User: The target is an ASCH domain-containing protein from unclassified Halobacteriales.

Target sequence: MAGDPFVAARVDSMPKPVPFQPWIELLEQPSRTREGRIKVGMTNRADRSYALYGVFPHPMAGSRSESRIAVGEYDGSTQDGCPRELRRVGESVSGHQWVKPHFGISTTHAIFVTHEKDVCFPEGKHRFTGHREVYGDPADDEPLLAFEWAFSLIVQ

Starting nanobody, numbered sequentially along the chain: EVQLVESGGGLVQPGGSLRLSCAASGVTFRFSTMGWFRQAPGKGREFVATHTRLPFRTRTNYADSVKGRFTISRDNAGNSVYLQMNSLRAEDTAVYYCLFRNYLVTADNPRKDYWGQGTQVTVSS

Predicted complex (target, then binder):
């Protein structure tokens, strides 16, 4: 596909007991020659604070393995006119993030590609999944709960 | 519904060994604690050993009274847990109950503890 691909984003629903609501905001559309930009966040919708435990700053394990589109850190490499990086740079760390009632946390990431195909951003649905643990106190040995969340990038 | 099936109990002499098994069915719970509690006649249910699997870590815990004698293990799928009990003593005599504690909340799976029916372990000369 020549020119700028259209990308839409959707977040899967959260079960009611989960106090966090994931969200995404597409900041810049990717194109054949440029990476996109996306903000990924979670809002604490409860009336008390929680510690959210997970991998940071990279928000999603497996963000690119099946979809060949990646969301994460990107070094600016270009191959064959595409924003393409075949090798991951940087490392993620696990940790707790304290989130006050009705506040959120978010991080900004690049949208780029990790494949060698002729088309930079293939048409279709590209799914990204992750897990988080919710703690009442970061010092606790066990979480109050864990949840899985997902979003999709739809390239048209 | 979650169902827990314990097995491996029985009668054994002091110093002997038994291996308990517990299989969870009904759903797949990847992020959970599985483990063992026991109850001797006339006493409350007491902690024995647990294996906890979470998205980012795995832990085992043992009661002081069983450390070095009992070993907990869990299969790769995480739906079955095993307790190897060595150097058994008379005070280990109890009904052993399997615990399944779910942490992964979904529409169909709440944050809840599930218990098995128990398996009798008797250590007697």
């Amino acid at each position: 596909m020549a020119g700028d691909p259209f990308v839409a984003a959707r977040v899967d629903s959260m079960p009611k007991p989960v106090p966090f609501q994931p969200w995404i905001e597409l900041l810049e559309q990717p194109s054949r020659t440029r990476e996109g930009r996306i903000k990924v966040g979670m809002t604490n919708r409860a009336d008390r604070s929680y510690a959210l435990y997970g991998v940071f700053p990279h928000p999603m394990a497996g963000s690119r393995s099946e979809s060949r589109i990646a969301v994460g850190e990107y070094d600016g490499s270009t191959q064959d006119g595409c924003p393409r990086e075949l090798r991951r740079v940087g490392e993620s760390v696990s940790g707790h993030q304290w989130v006050k009632p009705h506040f959120g946390i978010s991080t900004t990431h690049a949208i780029f590609v990790t494949h060698e195909k002729d088309v930079c951003f293939p048409e279709g649905k590209h799914r990204f999944t992750g897990h988080r643990e919710v703690y009442g106190d970061p010092a606790d040995d066990e979480p109050l709960l864990a949840f899985e969340w997902a979003f999709s990038l739809i390239v048209q | 519904e979650v169902q827990l099936v314990e097995s491996g109990g029985g009668l054994v002499q002091p110093g002997g060994s038994l291996r308990l098994s517990c299989a969870a069915s009904g759903v797949t719970f990847r992020f959970s604690t599985m483990g063992w509690f026991r109850q001797a006649p006339g006493k409350g249910r007491e902690f024995v050993a647990t294996h906890t699997r979470l998205p980012f870590r795995t832990r085992t815990n043992y009661a002081d009274s069983v450390k070095g004698r009992f070993t907990i293990s869990r299969d790769n799928a995480g739906n079955s847990v095993y307790l190897q009990m060595n150097s058994l003593r008379a005070e280990d005599t109890a009904v052993y109950y399997c615990l399944f504690r779910n942490y992964l909340v979904t529409a169909d799976n709440p944050r809840k503890d599930y218990w098995g029916q128990g398996t009798q372990v008797t250590v007697s000369s």

Reply: The structures and binding effects here are model predictions, so experiments might show something different.

User: The first step is P55R in the binder's CDR2, where Pro55 rests against target His131, Glu133 and Ala146. What happens?

Reply: The mutation is predicted to improve binding. Arg55 keeps only the His131 contact. Elsewhere, binder Leu104 reaches target Ala146 and binder Val105 reaches target Pro15, while binder Arg59 loses its hydrogen bond to the backbone of target Asp141. Removing proline's rigid ring may let the loops settle more favorably. This design becomes the parent.

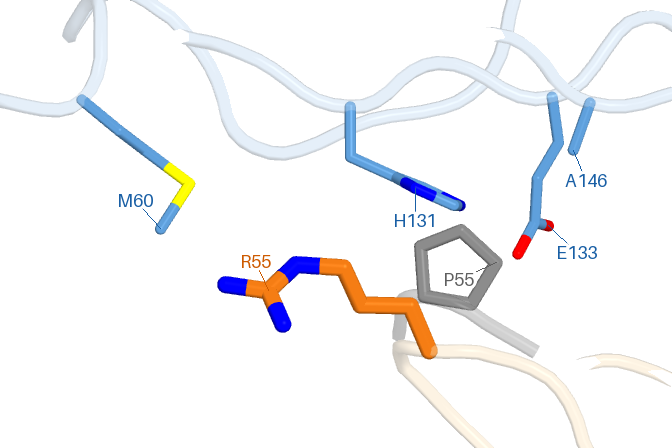
P55R near target Met60, His131, Glu133 and Ala146, with the old side chain gray, the new one orange and the target's residues blue. Each close-up shows one of several predicted models, with close polar atoms joined by dashes; only those that persist from model to model count as bonds in the text.

User: What about A107V in CDR3? Binder Ala107 only grazes target Pro15.

Reply: This variant is predicted to bind more weakly, so the parent stays. Valine also just brushes Pro15, and the contacts do not explain the loss.

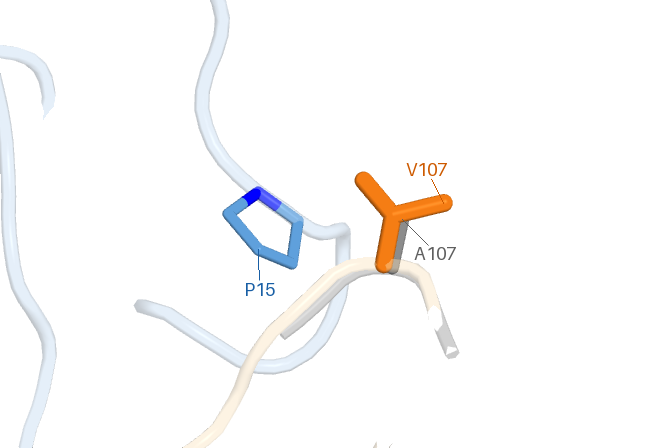
A107V beside target Pro15.

User: Binder Ser32, in CDR1, has no lasting contact with the target. What does S32T do?

Reply: It is predicted to improve binding and is carried forward. Thr32 makes no steady contact either, but binder Arg111 now packs against target Leu145. The effect is probably indirect, perhaps through the branched side chain steadying the loops.

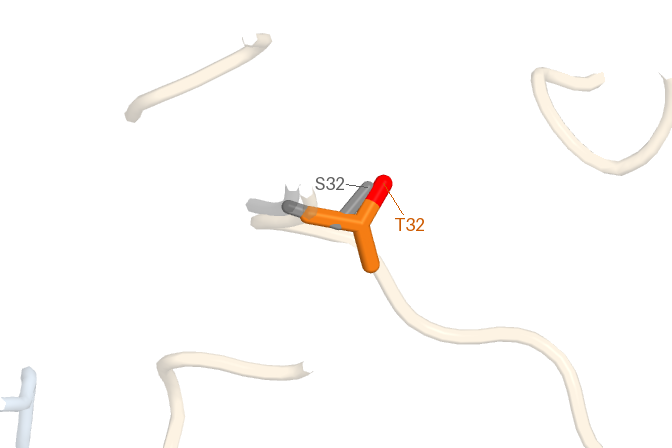
S32T, with no target residue close enough to be drawn.

User: Next is V105W in CDR3. Binder Val105 sits against target Pro15, Pro17, Val18 and Leu145, and its backbone hydrogen-bonds to that of target Ala146.

Reply: Tryptophan is predicted to impair binding severely, and no reliable bound arrangement emerges. The nonpolar patch likely fits a compact side chain, and a bulky indole could pry the neighboring backbones apart. Val105 stays.

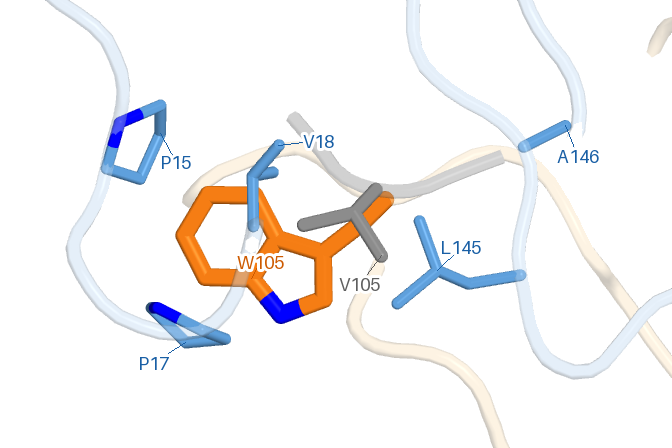
V105W among target Pro15, Pro17, Val18, Leu145 and Ala146.

User: How do L54F, F56Y and R59T fare together in CDR2? Binder Leu54 touches target Glu133 and Pro143, binder Phe56 lies on target Tyr53, Gly54, Val55 and His131, and binder Arg59 forms a salt bridge with target Asp141.

Reply: The combination is predicted to bind far more weakly and is dropped. Its placement on the target is uncertain. Crowding at position 54 or the missing salt bridge could contribute, but this step cannot separate the mutations.

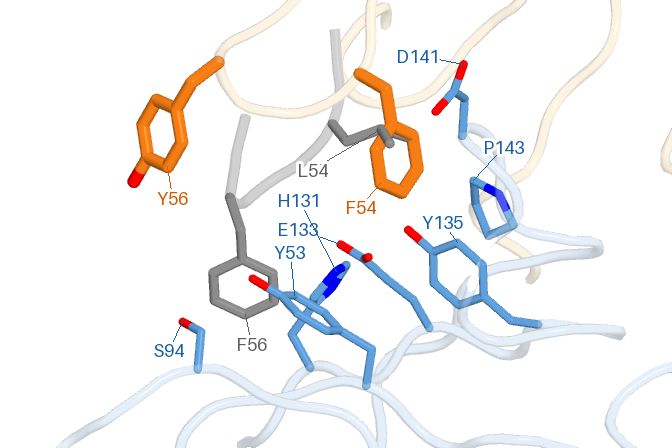
L54F and F56Y with target Tyr53, Ser94, His131, Glu133, Tyr135, Asp141 and Pro143.

User: And R30H, L54K and V105M? Binder Arg30, in CDR1, pairs with target Glu148. Binder Leu54 rests on target Glu133 and Pro143, and binder Val105 occupies the patch around target Pro17 and Leu145.

Reply: Together they are predicted to impair binding greatly, leaving no trustworthy model of the complex. Histidine is mostly uncharged, lysine puts a charge at a packing position, and methionine is longer than valine. Any of these might matter. The parent is unchanged.

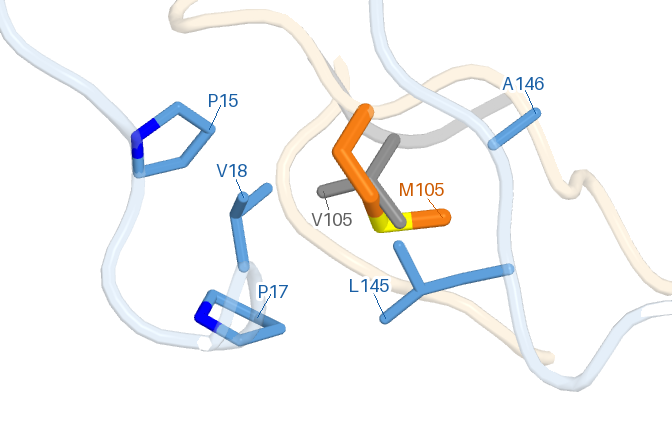
V105M with target Pro15, Pro17, Val18, Leu145 and Ala146.

User: What does L54K do alone, replacing the leucine that packs against target Glu133 and Pro143?

Reply: It too is predicted to bind much more weakly, with no dependable docking, so Leu54 stays. Although acidic target residues lie nearby, the spot seems to need leucine's nonpolar shape more than a positive charge. L54K could account for the previous result by itself, which leaves R30H and V105M unresolved.

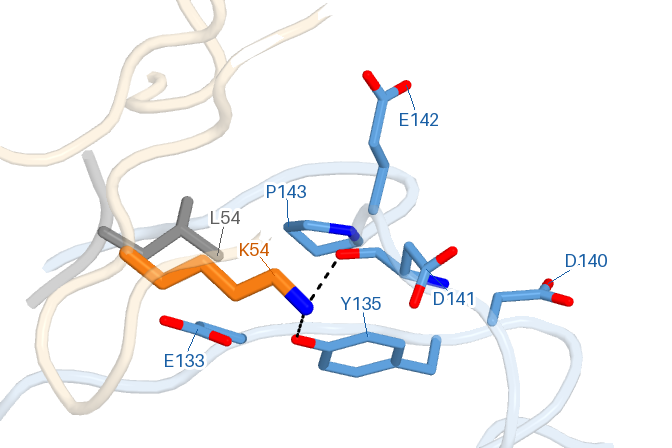
L54K near target Glu133, Tyr135, Asp140, Asp141, Glu142 and Pro143.

User: Consider R111K in CDR3. Binder Arg111 hydrogen-bonds to the backbone of target Leu144 and leans on target Leu145.

Reply: The swap is predicted to impair binding and is not kept. Lys111 packs against both leucines but lacks the hydrogen bond, and binder Arg57 loses one to the backbone of target Asp141. The charge is the same, so arginine's reach and hydrogen-bonding geometry probably matter.

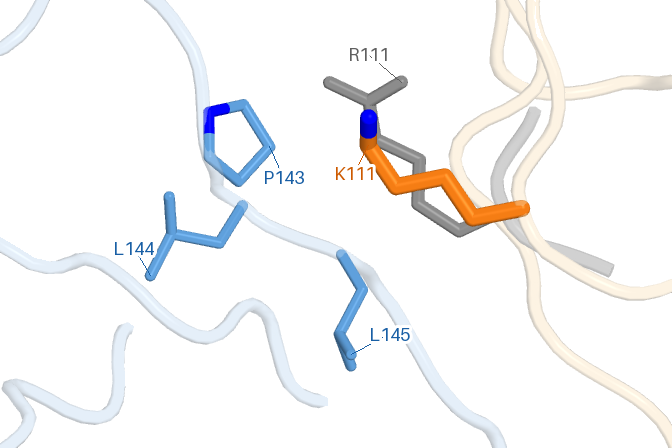
R111K beside target Pro143, Leu144 and Leu145.

User: R55P puts proline back in the current parent, where binder Arg55 touches target His131. What follows?

Reply: The reversion is predicted to bind far more weakly, and Arg55 stays. Proline regains target Glu133 and Ala146. Binder Phe56 packs against target Glu133 and forms a backbone hydrogen bond to it, and binder Phe31 reaches target Ala146. However, binder Thr33 loses its hydrogen bond to target Glu142, and binder Leu104 leaves target Ala146 and Glu148. Proline may gain local contacts at the expense of how the other loops sit.

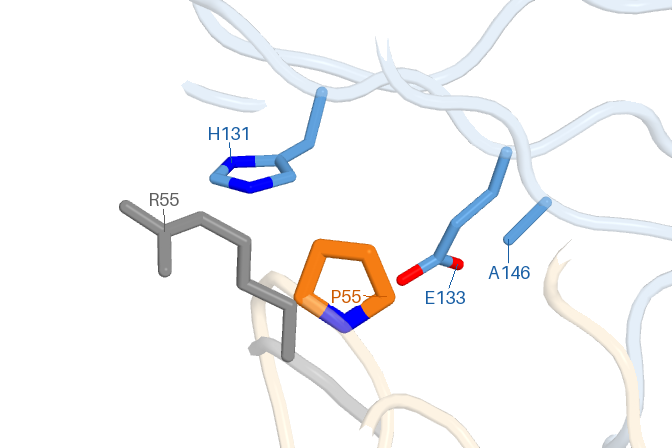
R55P with target His131, Glu133 and Ala146.

User: The next step combines F56E, L104Y and R111F. Binder Phe56 covers target Tyr53, Gly54, Val55 and His131. Binder Leu104, in CDR3, lies along target Ala146, Phe147 and Glu148, and binder Arg111 contacts target Leu144 and Leu145.

Reply: This set is predicted to impair binding heavily, and the binder finds no convincing position. Glutamate brings charge to a largely nonpolar contact, and phenylalanine cannot make arginine's hydrogen bond. Both are plausible causes, though neither is isolated. None of the mutations is kept.

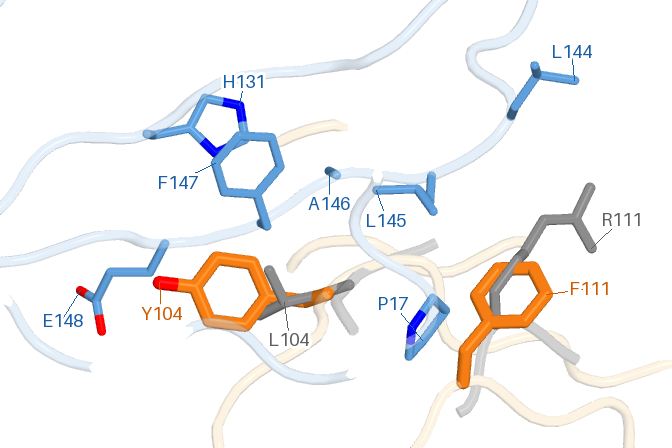
L104Y and R111F with target Pro17, His131, Leu144, Leu145, Ala146, Phe147 and Glu148.

User: What about F56Y alone, adding a hydroxyl to the ring that lies on target Tyr53, Gly54, Val55 and His131?

Reply: Predicted binding is about the same, so the parent keeps Phe56. Tyrosine still packs against target Tyr53, Gly54 and His131, giving up Val55 and adding a hydrogen bond to the His131 backbone. The trade seems even. That makes L54F or R59T the likelier cause of the loss in their shared step.

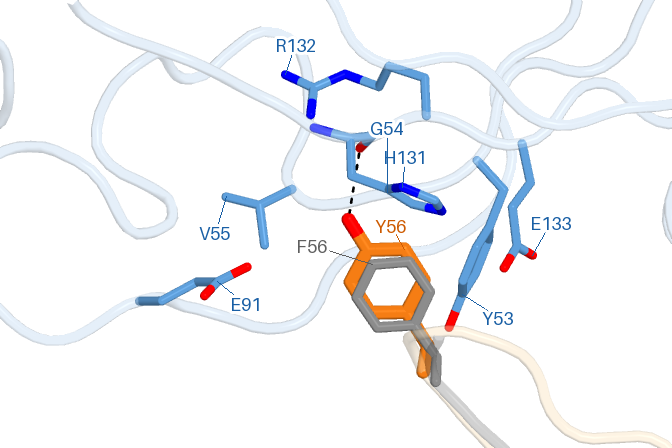
F56Y with target Tyr53, Gly54, Val55, Glu91, His131, Arg132 and Glu133.

User: Now take F31N, R55L and V105Y. Binder Phe31, in CDR1, and binder Arg55 both touch target His131, while binder Val105 sits in the nonpolar patch beside target Leu145.

Reply: The variant is predicted to bind much more weakly, without a well-defined complex, and is set aside. Tyr105 is a suspect because tryptophan, another large aromatic, is poorly tolerated there, but the other mutations may contribute.

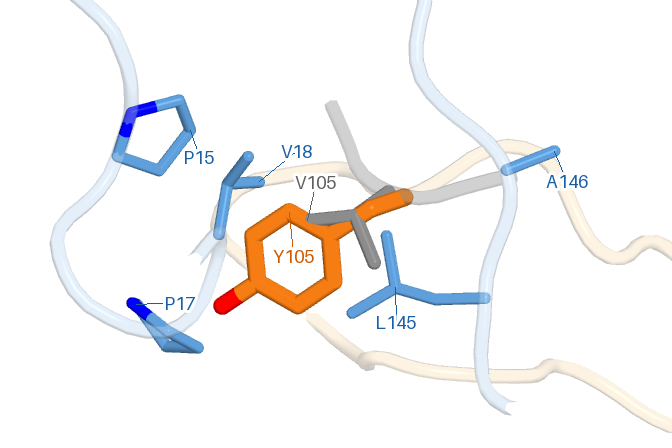
V105Y among target Pro15, Pro17, Val18, Leu145 and Ala146.

User: Binder Arg101, in CDR3, forms a salt bridge with target Glu142. How does R101G fare?

Reply: Glycine is predicted to impair binding sharply, and no binding mode stands out as reliable. It removes the charge pairing and may also loosen CDR3. Arg101 stays.

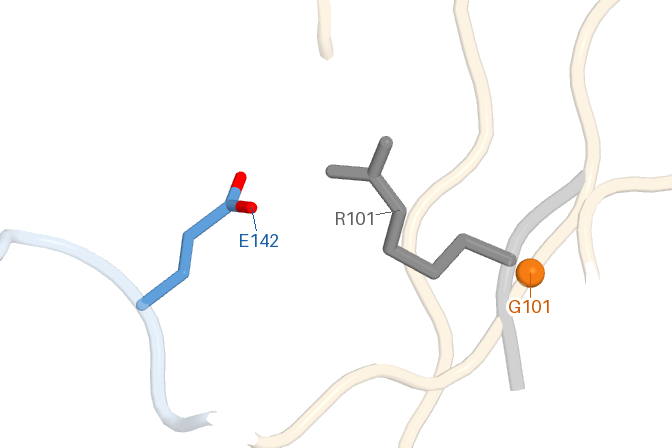
R101G laid onto the parent's pose, with target Glu142.

User: What of F56L, R101Q and Y103L? Binder Phe56 lies on the surface around target Val55, and binder Arg101 pairs with target Glu142. Binder Tyr103, in CDR3, hydrogen-bonds to target Glu142, packs against it and Pro143, and pairs backbones with target Ala146.

Reply: Far weaker binding is predicted, with the binder's position unresolved, so the parent stands. Losing the charge at position 101 would fit the glycine result, although glutamine's share cannot be separated from that of the leucines.

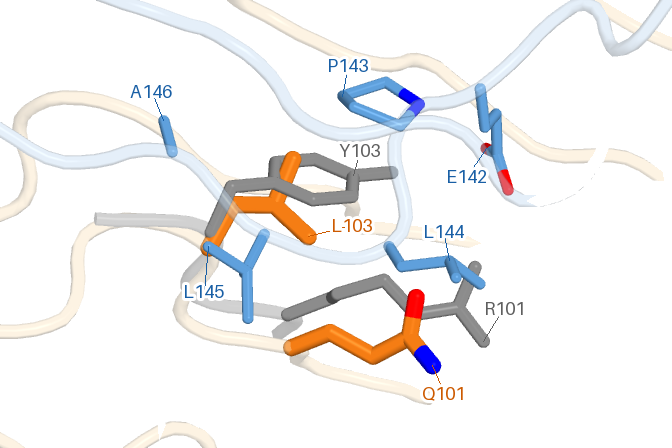
Y103L and R101Q with target Glu142, Pro143, Leu144, Leu145 and Ala146.

User: And F31D, R55L and Y103L? Binder Phe31 and Arg55 rest on target His131, and binder Tyr103 contacts target Glu142, Pro143 and Ala146.

Reply: This design is predicted to bind more tightly and becomes the parent. Asp31 hydrogen-bonds to target His131 and packs against it and Ala146, though it sits near the like-charged target Glu133. Leu55 still touches His131. Leu103 keeps the packing and backbone pairing but loses the hydrogen bond to Glu142.

Binder Arg57 gains a salt bridge with target Glu133 and packs against target Tyr53. Meanwhile, binder Phe56 leaves target Tyr53 and Gly54, and binder Thr52 loses a hydrogen bond to target Glu142. The new polar contacts may outweigh the losses, but no single mutation can be credited. Leu55 and Leu103 are evidently acceptable in this company.

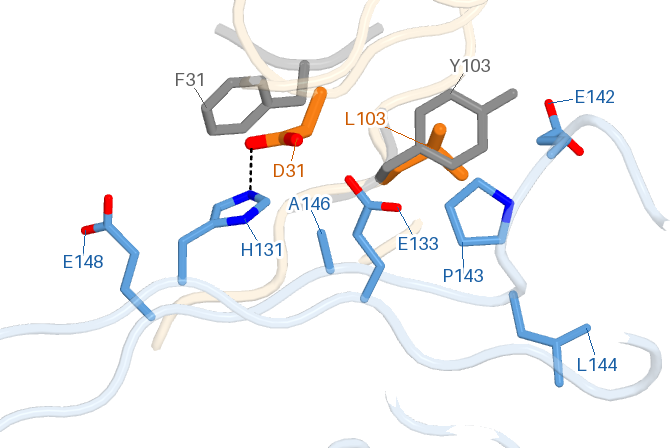
Y103L and F31D with target His131, Glu133, Glu142, Pro143, Leu144, Ala146 and Glu148.

User: In this parent, binder Leu104 packs against target Ala146 and Phe147. What does L104Y do?

Reply: It is predicted to leave binding essentially unchanged, and Leu104 stays. Tyrosine keeps Phe147 and exchanges Ala146 for target Glu148, suggesting room for a larger side chain here.

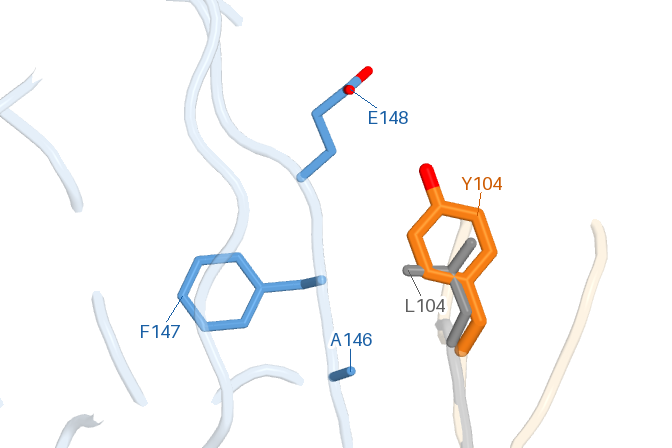
L104Y beside target Ala146, Phe147 and Glu148.

User: Which design comes out best, and what does this target want from a binder?

Reply: The best carries F31D, S32T, P55L and Y103L, and is predicted to bind far more tightly than the starting nanobody.

Its sequence is: EVQLVESGGGLVQPGGSLRLSCAASGVTFRDTTMGWFRQAPGKGREFVATHTRLLFRTRTNYADSVKGRFTISRDNAGNSVYLQMNSLRAEDTAVYYCLFRNLLVTADNPRKDYWGQGTQVTVSS

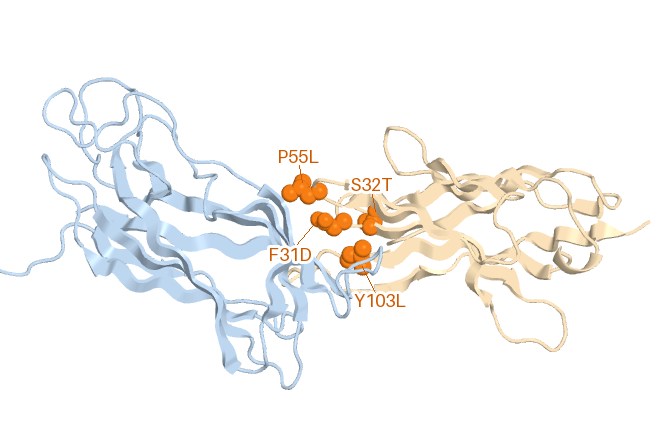
The whole final complex, with the target pale blue, the binder pale orange and the side chains that differ from the start as orange spheres.

The predictions favor a CDR3 that runs along the target's Leu144 to Glu148 strand, with binder residues 103 and 105 pairing backbones with target Ala146. Compact valine suits binder position 105, while 104 accepts leucine or tyrosine. Arginine is favored at binder 101, for target Glu142, and at 111, for the backbone of target Leu144. Binder Arg30 and Arg57 also pair with target Glu148 and Glu133, though neither is tested alone.

In the binder's CDR2, the predictions favor leucine at 54 against target Pro143, phenylalanine or tyrosine at 56, and arginine or leucine at 55 beside target His131. In CDR1, they favor threonine over serine at 32, and aspartate at 31 as part of a set with Leu55 and Leu103. The binder substitutions they argue against are proline at 55, lysine at 54 or 111, glycine at 101, valine at 107 and a bulky aromatic such as tryptophan at 105.